Interviewer: What is the target?

Designer: A RAP domain-containing protein from the alga Emiliania huxleyi, or possibly one domain of it.

Interviewer: Its sequence is: MVATIAQPSGLQRSVADALAAVRSGFEEEHLEPRTGYSLDLALPSSRIAVEVDGPSHFLLPGGLGVRRPNGPTLLKRCLLAAAGWRVISVPFYEWDGFATAKERQTYLQGLLG

The starting binder, a nanobody, is: QVQLVETGGGLVQAGGSLRLSCVASGGSFSIIIMGWFRQAPGKERDFVAGIKWSTGKTYYQDSVKGRFTISRDNAKNTVYLQMNSLKPEDTAVYYCKARLRSLLDRDERYDVWGRGTLVTVSS

Where is the site?

Designer: It spans target strands around Glu29 and Ser38, nearby helices, and loops including the one bearing Ser56. Numbering runs sequentially along each chain, without an antibody scheme. All the structures and binding effects here come from calculation rather than measurement.

Interviewer: Each candidate is compared with the parent sequence, the best design so far. What happens with the binder's Glu108 to Ile?

Designer: Predicted affinity is lower. Glu108, in CDR3, rests against the target's Ser56 and hydrogen-bonds to both its side chain and its backbone. Isoleucine's hydrocarbon side chain cannot make such bonds, which may be why the candidate finds no reliable binding position.

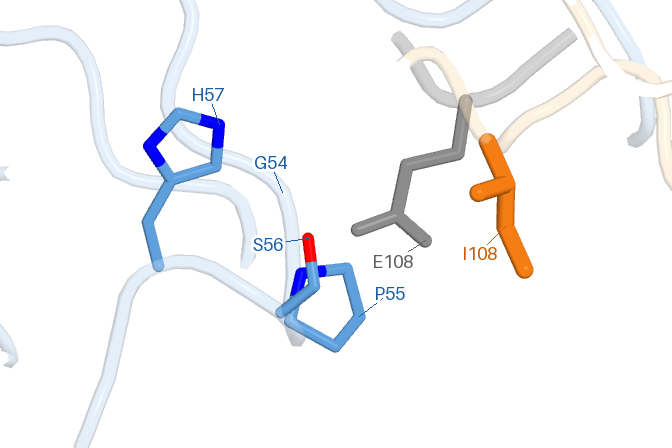
Glu108 to Ile near target residues Gly54 to His57, with the old side chain gray, the new one orange and the target blue. Dashes in these pictures mark polar contacts in a single prediction; some don't hold up in repeat predictions, and the text doesn't count them.

Interviewer: And Arg106 to Phe?

Designer: That is a poorer predicted binder. This CDR3 arginine only grazes the target's Ser9 and Gly10, yet with an uncharged aromatic ring in its place the complex becomes uncertain. Such faint contacts don't explain the loss.

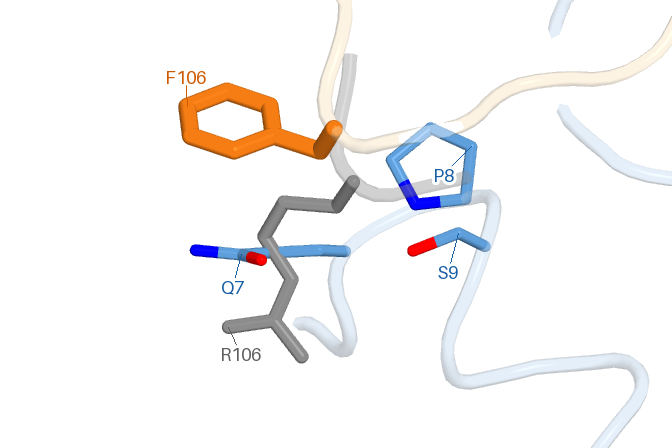
Arg106 to Phe, with the target's Gln7, Pro8 and Ser9.

Interviewer: What about Ile32 to Thr?

Designer: Predicted affinity is higher, and this becomes the parent sequence. In CDR1, Ile32 lies against the target's Glu29, whereas threonine hardly reaches it. A smaller, more polar residue may be an easier neighbor for a carboxylate. Elsewhere, the binder's Asp107 gains contact with Gly10, while its Phe47 leaves Thr35 and its Lys52 loses a hydrogen bond to the Glu29 backbone, so the cause may not be purely local.

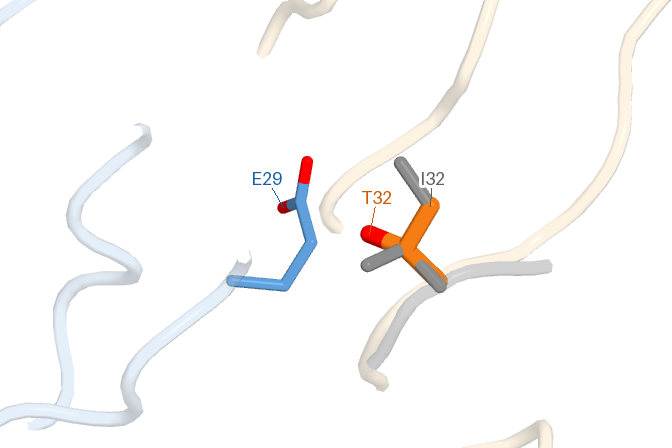
Ile32 to Thr beside the target's Glu29.

Interviewer: How does Arg106 to Lys fare?

Designer: It is a much poorer predicted binder. In the new parent sequence, Arg106 forms a salt bridge with the target's Asp96. Lysine keeps the charge, but the candidate has no dependable placement. Arginine's longer reach and broad guanidinium group may matter here.

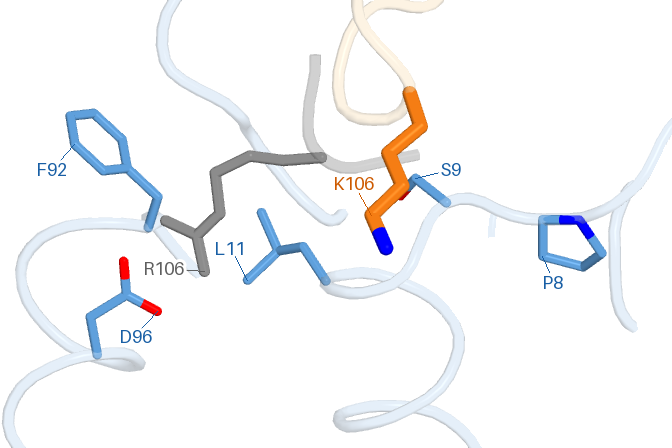
Arg106 to Lys, with target residues including Leu11, Phe92 and Asp96.

Interviewer: What does Leu104 to Tyr do?

Designer: Predicted affinity falls sharply. Leu104, in CDR3, has no consistent contact with the target, and the tyrosine version cannot be placed with confidence. A larger ring might disturb the loop, but the contacts offer no explanation.

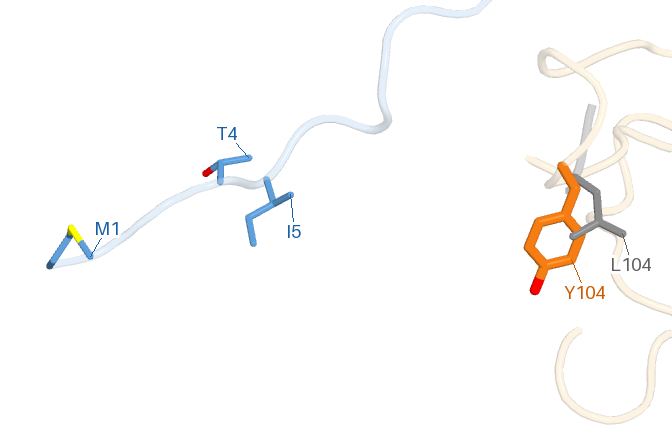
Leu104 to Tyr, with the target's Met1, Thr4 and Ile5.

Interviewer: And Asp107 to Leu?

Designer: This one is a far poorer predicted binder. Asp107 in CDR3 sits against the target's Gly10, and with leucine no clear binding arrangement emerges. A short, charged side chain may fit beside that loop better than a branched hydrocarbon.

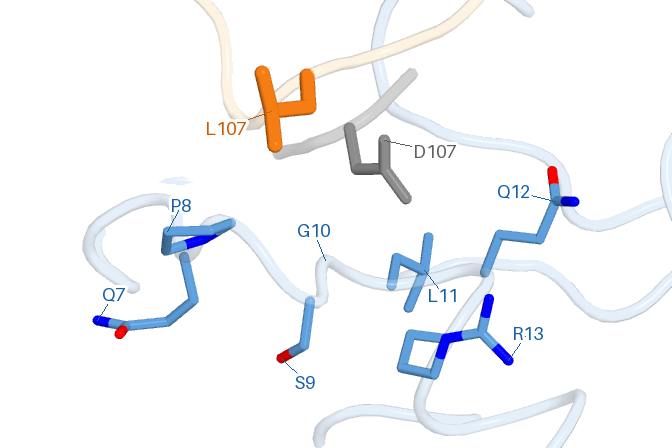
Asp107 to Leu along the target stretch from Gln7 to Arg13.

Interviewer: What comes of Arg109 to Asn?

Designer: Lower predicted affinity. Arg109, also in CDR3, leans on the target's Gln12 and forms a salt bridge with Glu29. Asparagine is polar but short and neutral, so it cannot supply that charge pairing, a plausible reason why the binder's position becomes doubtful.

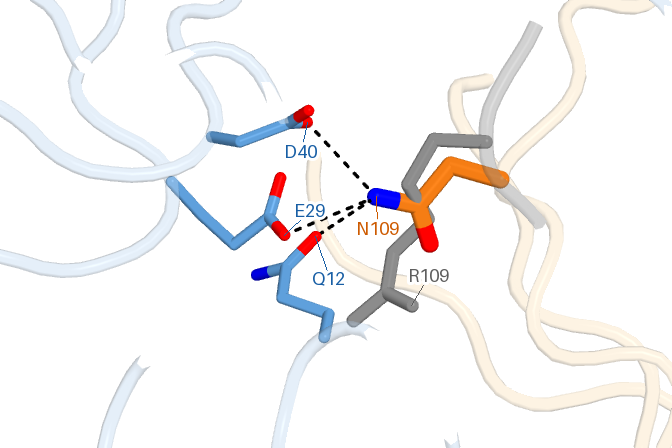
Arg109 to Asn, with the target's Gln12, Glu29 and Asp40.

Interviewer: How about Arg99 to Thr?

Designer: The candidate is a poorer predicted binder. Arg99 in CDR3 touches the target's Ser38 and makes a salt bridge with Asp40, though it is also near the like charge of Lys76. Threonine keeps only the Ser38 contact. The binder's Arg101 picks up a salt bridge with Glu29, and its Arg109 one with Asp40, but these apparently don't make up for the missing charge at 99.

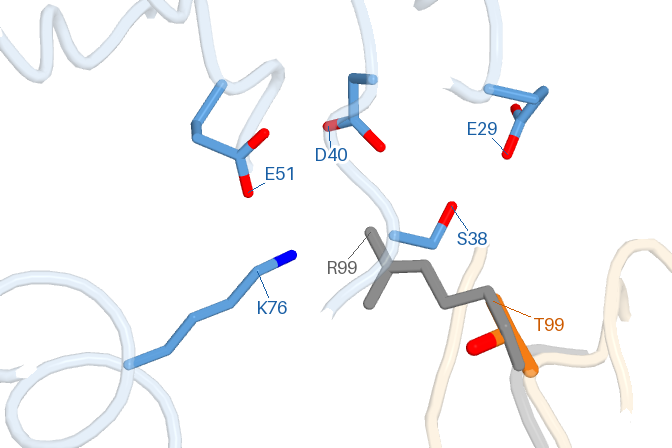
Arg99 to Thr, with target residues including Ser38, Asp40 and Lys76.

Interviewer: And Arg109 to Tyr?

Designer: Predicted affinity is far lower, with no trustworthy model of the complex. Tyrosine has the bulk that asparagine lacks, but it too has no positive charge for the target's Glu29. Together, the replacements suggest that neither size nor hydrogen bonding substitutes for the salt bridge.

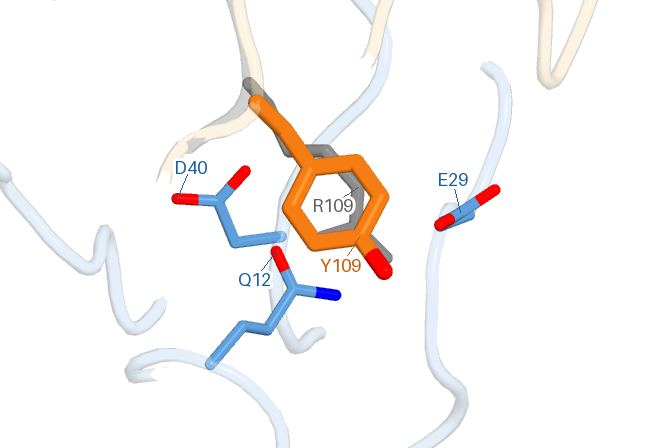
Arg109 to Tyr, with the target's Gln12, Glu29 and Asp40.

Interviewer: What happens with Arg106 to Leu?

Designer: It makes a much poorer predicted binder. Leucine cannot pair with the target's Asp96, and the candidate fails to settle convincingly. With phenylalanine and lysine also losing ground, the preference seems to be for arginine itself.

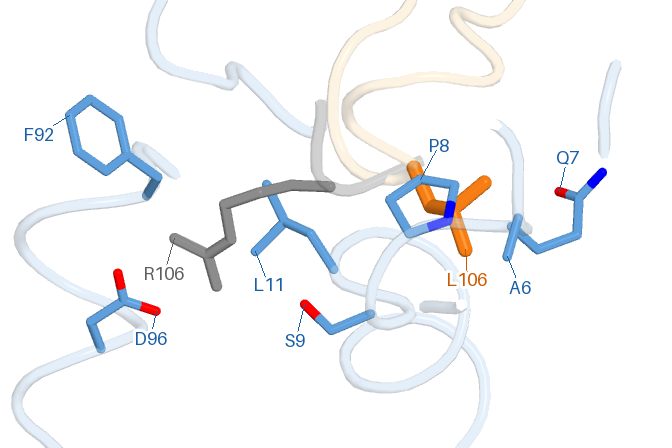
Arg106 to Leu, laid onto the parent sequence's pose, with target residues including Leu11, Phe92 and Asp96.

Interviewer: What about Asp111 to Pro?

Designer: Predicted affinity drops a long way. Asp111, late in CDR3, only brushes the target's Tyr37, too little to account for the uncertain placement that follows. Proline restricts the backbone and removes an amide hydrogen, so it may distort the base of the loop.

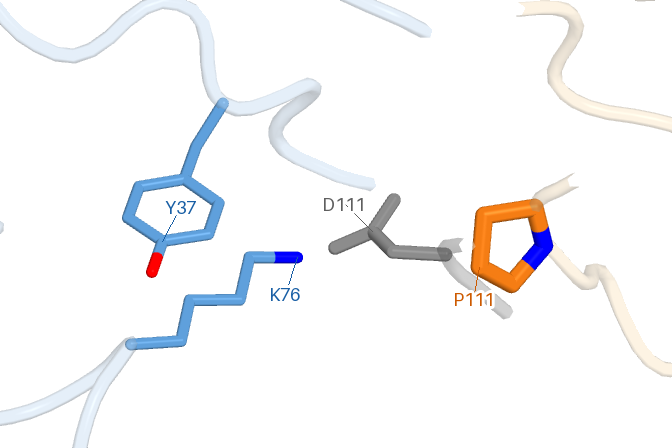
Asp111 to Pro, with the target's Tyr37 and Lys76.

Interviewer: And Ser102 to Gly?

Designer: That is a far poorer predicted binder, with no well-defined position on the target. Ser102 makes no lasting contact with the target, so the interface doesn't explain it. Glycine's flexibility could loosen CDR3, but that is a guess.

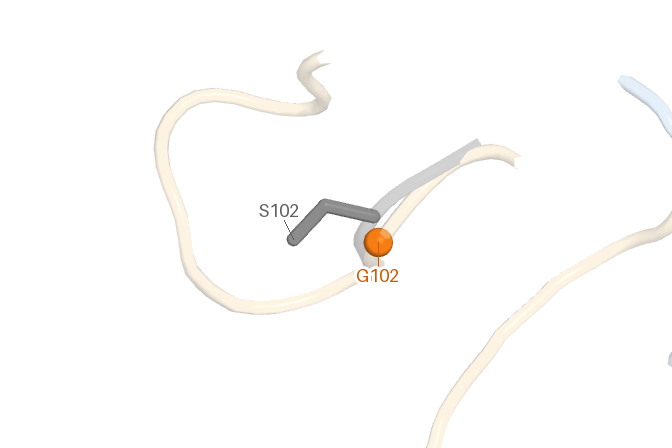
Ser102 to Gly, with no target residue close enough to be drawn.

Interviewer: How does Tyr59 to Arg fare?

Designer: Its predicted affinity is much lower. Tyr59, in CDR2, lies against the target's Leu31, and the arginine version yields no credible complex. An aromatic face probably suits that hydrophobic side chain better than a flexible, charged one.

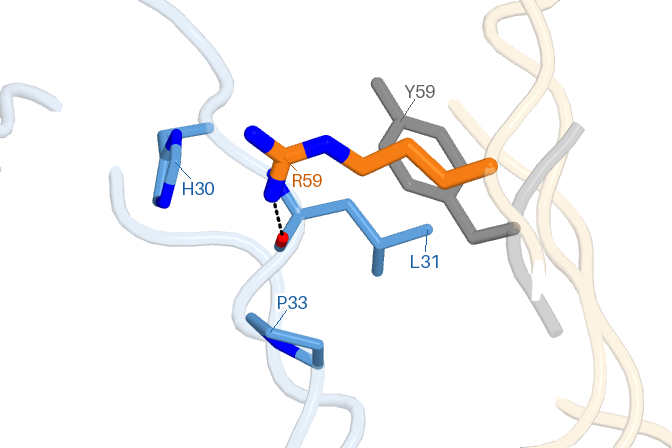
Tyr59 to Arg, with the target's His30, Leu31 and Pro33.

Interviewer: What does Arg99 to Lys do?

Designer: It gives a better predicted binder and becomes the parent sequence, with Thr32 retained. Lysine keeps the contact with the target's Ser38 and the salt bridge with Asp40. It adds packing and a salt bridge with Glu29, plus a hydrogen bond to the Ser38 backbone, although Lys76 remains close. Given the threonine result, this spot seems to want a positive charge, and lysine's compact tip may fit between the acids more neatly.

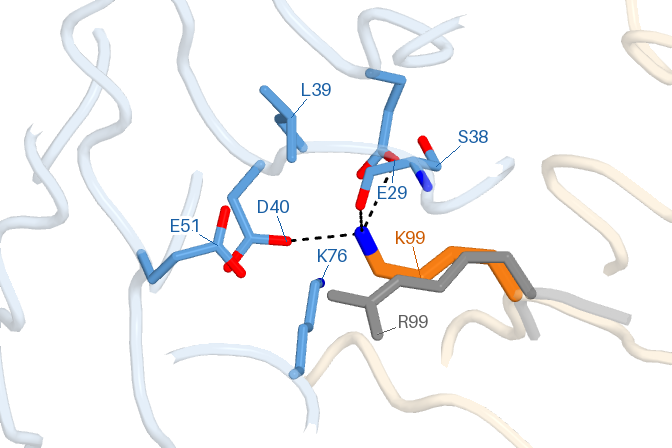
Arg99 to Lys, with target residues including Glu29, Ser38, Asp40 and Lys76.

Interviewer: And Ile33 to Ser?

Designer: Predicted affinity is much higher, so this is now the parent sequence. Ile33 in CDR1 presses against the target's Leu31 and Ser38, while serine only skims them. In the binder's framework, Phe47 gains contact with the target's Pro33, and Phe37 loses contact with Thr35. Removing bulk may let the nanobody seat more comfortably, though the contacts don't explain the size of the gain.

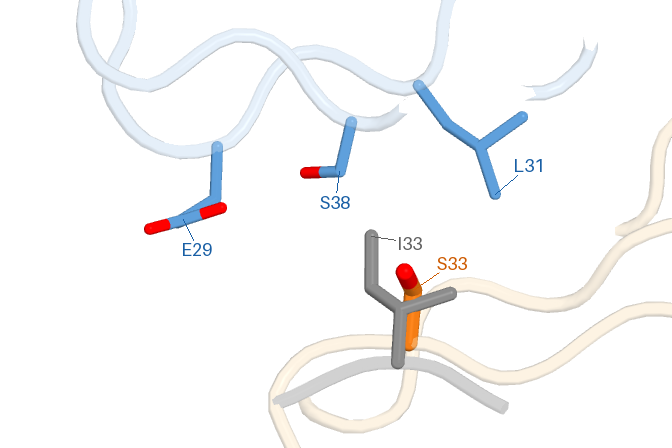
Ile33 to Ser, with the target's Glu29, Leu31 and Ser38.

Interviewer: What about Asp107 to Trp?

Designer: The result is a much poorer predicted binder. Aspartate's contact with the target's Gly10 gives way to an unresolved binding position. As with leucine, a larger hydrophobic side chain seems ill suited here, although lost charge and added bulk can't be separated.

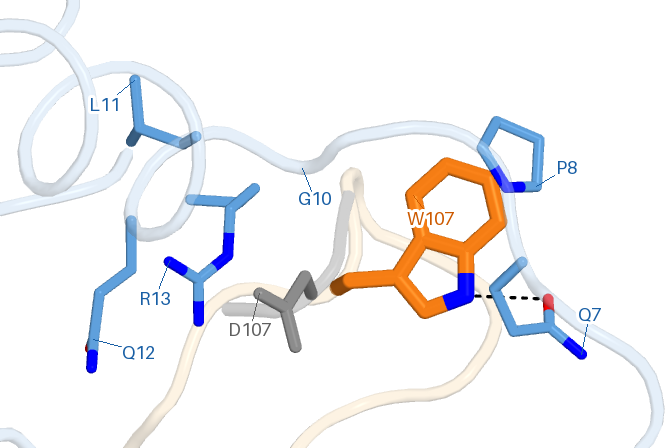
Asp107 to Trp, with target residues including Gly10, Gln12 and Arg13.

Interviewer: Which design is best overall?

Designer: The one combining Ile32 to Thr, Arg99 to Lys and Ile33 to Ser. It is a far better predicted binder than the start, and its interface is modelled with confidence.

Its sequence is: QVQLVETGGGLVQAGGSLRLSCVASGGSFSITSMGWFRQAPGKERDFVAGIKWSTGKTYYQDSVKGRFTISRDNAKNTVYLQMNSLKPEDTAVYYCKAKLRSLLDRDERYDVWGRGTLVTVSS

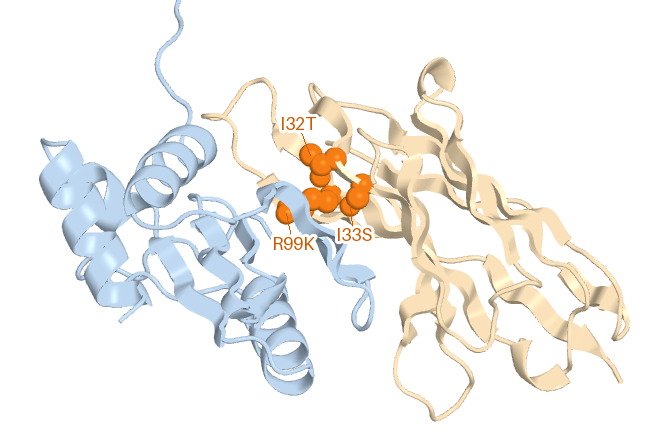
The whole final complex, with the target pale blue, the binder pale orange and the side chains that differ from the start as orange spheres.

Interviewer: So what does this target want from a binder?

Designer: The predictions favor positive charges matched to its acidic residues: the binder's Lys99 between Glu29 and Asp40, Arg109 at Glu29, and Arg106 at Asp96. Shape appears to matter too, since lysine is preferred at 99 and arginine at 106. They also favor Glu108, hydrogen-bonding to the target's Ser56 and His57, a short Asp107 against Gly10, and an aromatic Tyr59 on Leu31 and Pro33. In CDR1, small polar residues at 32 and 33 do better than isoleucine.

In the final model, the binder's Phe37 and Phe47 cover the target's loop around Gly36, its Lys97 rests on Tyr37, and its Lys52 pairs with Glu27, though none of these is tested by replacement.

The predictions argue against removing the CDR3 charges at 99 and 106 to 109, or putting hydrophobic bulk at 106 to 108. They also discourage arginine at 59, glycine at 102, tyrosine at 104 and proline at 111. Even CDR3 residues that scarcely meet the target may be needed to hold the loop in shape.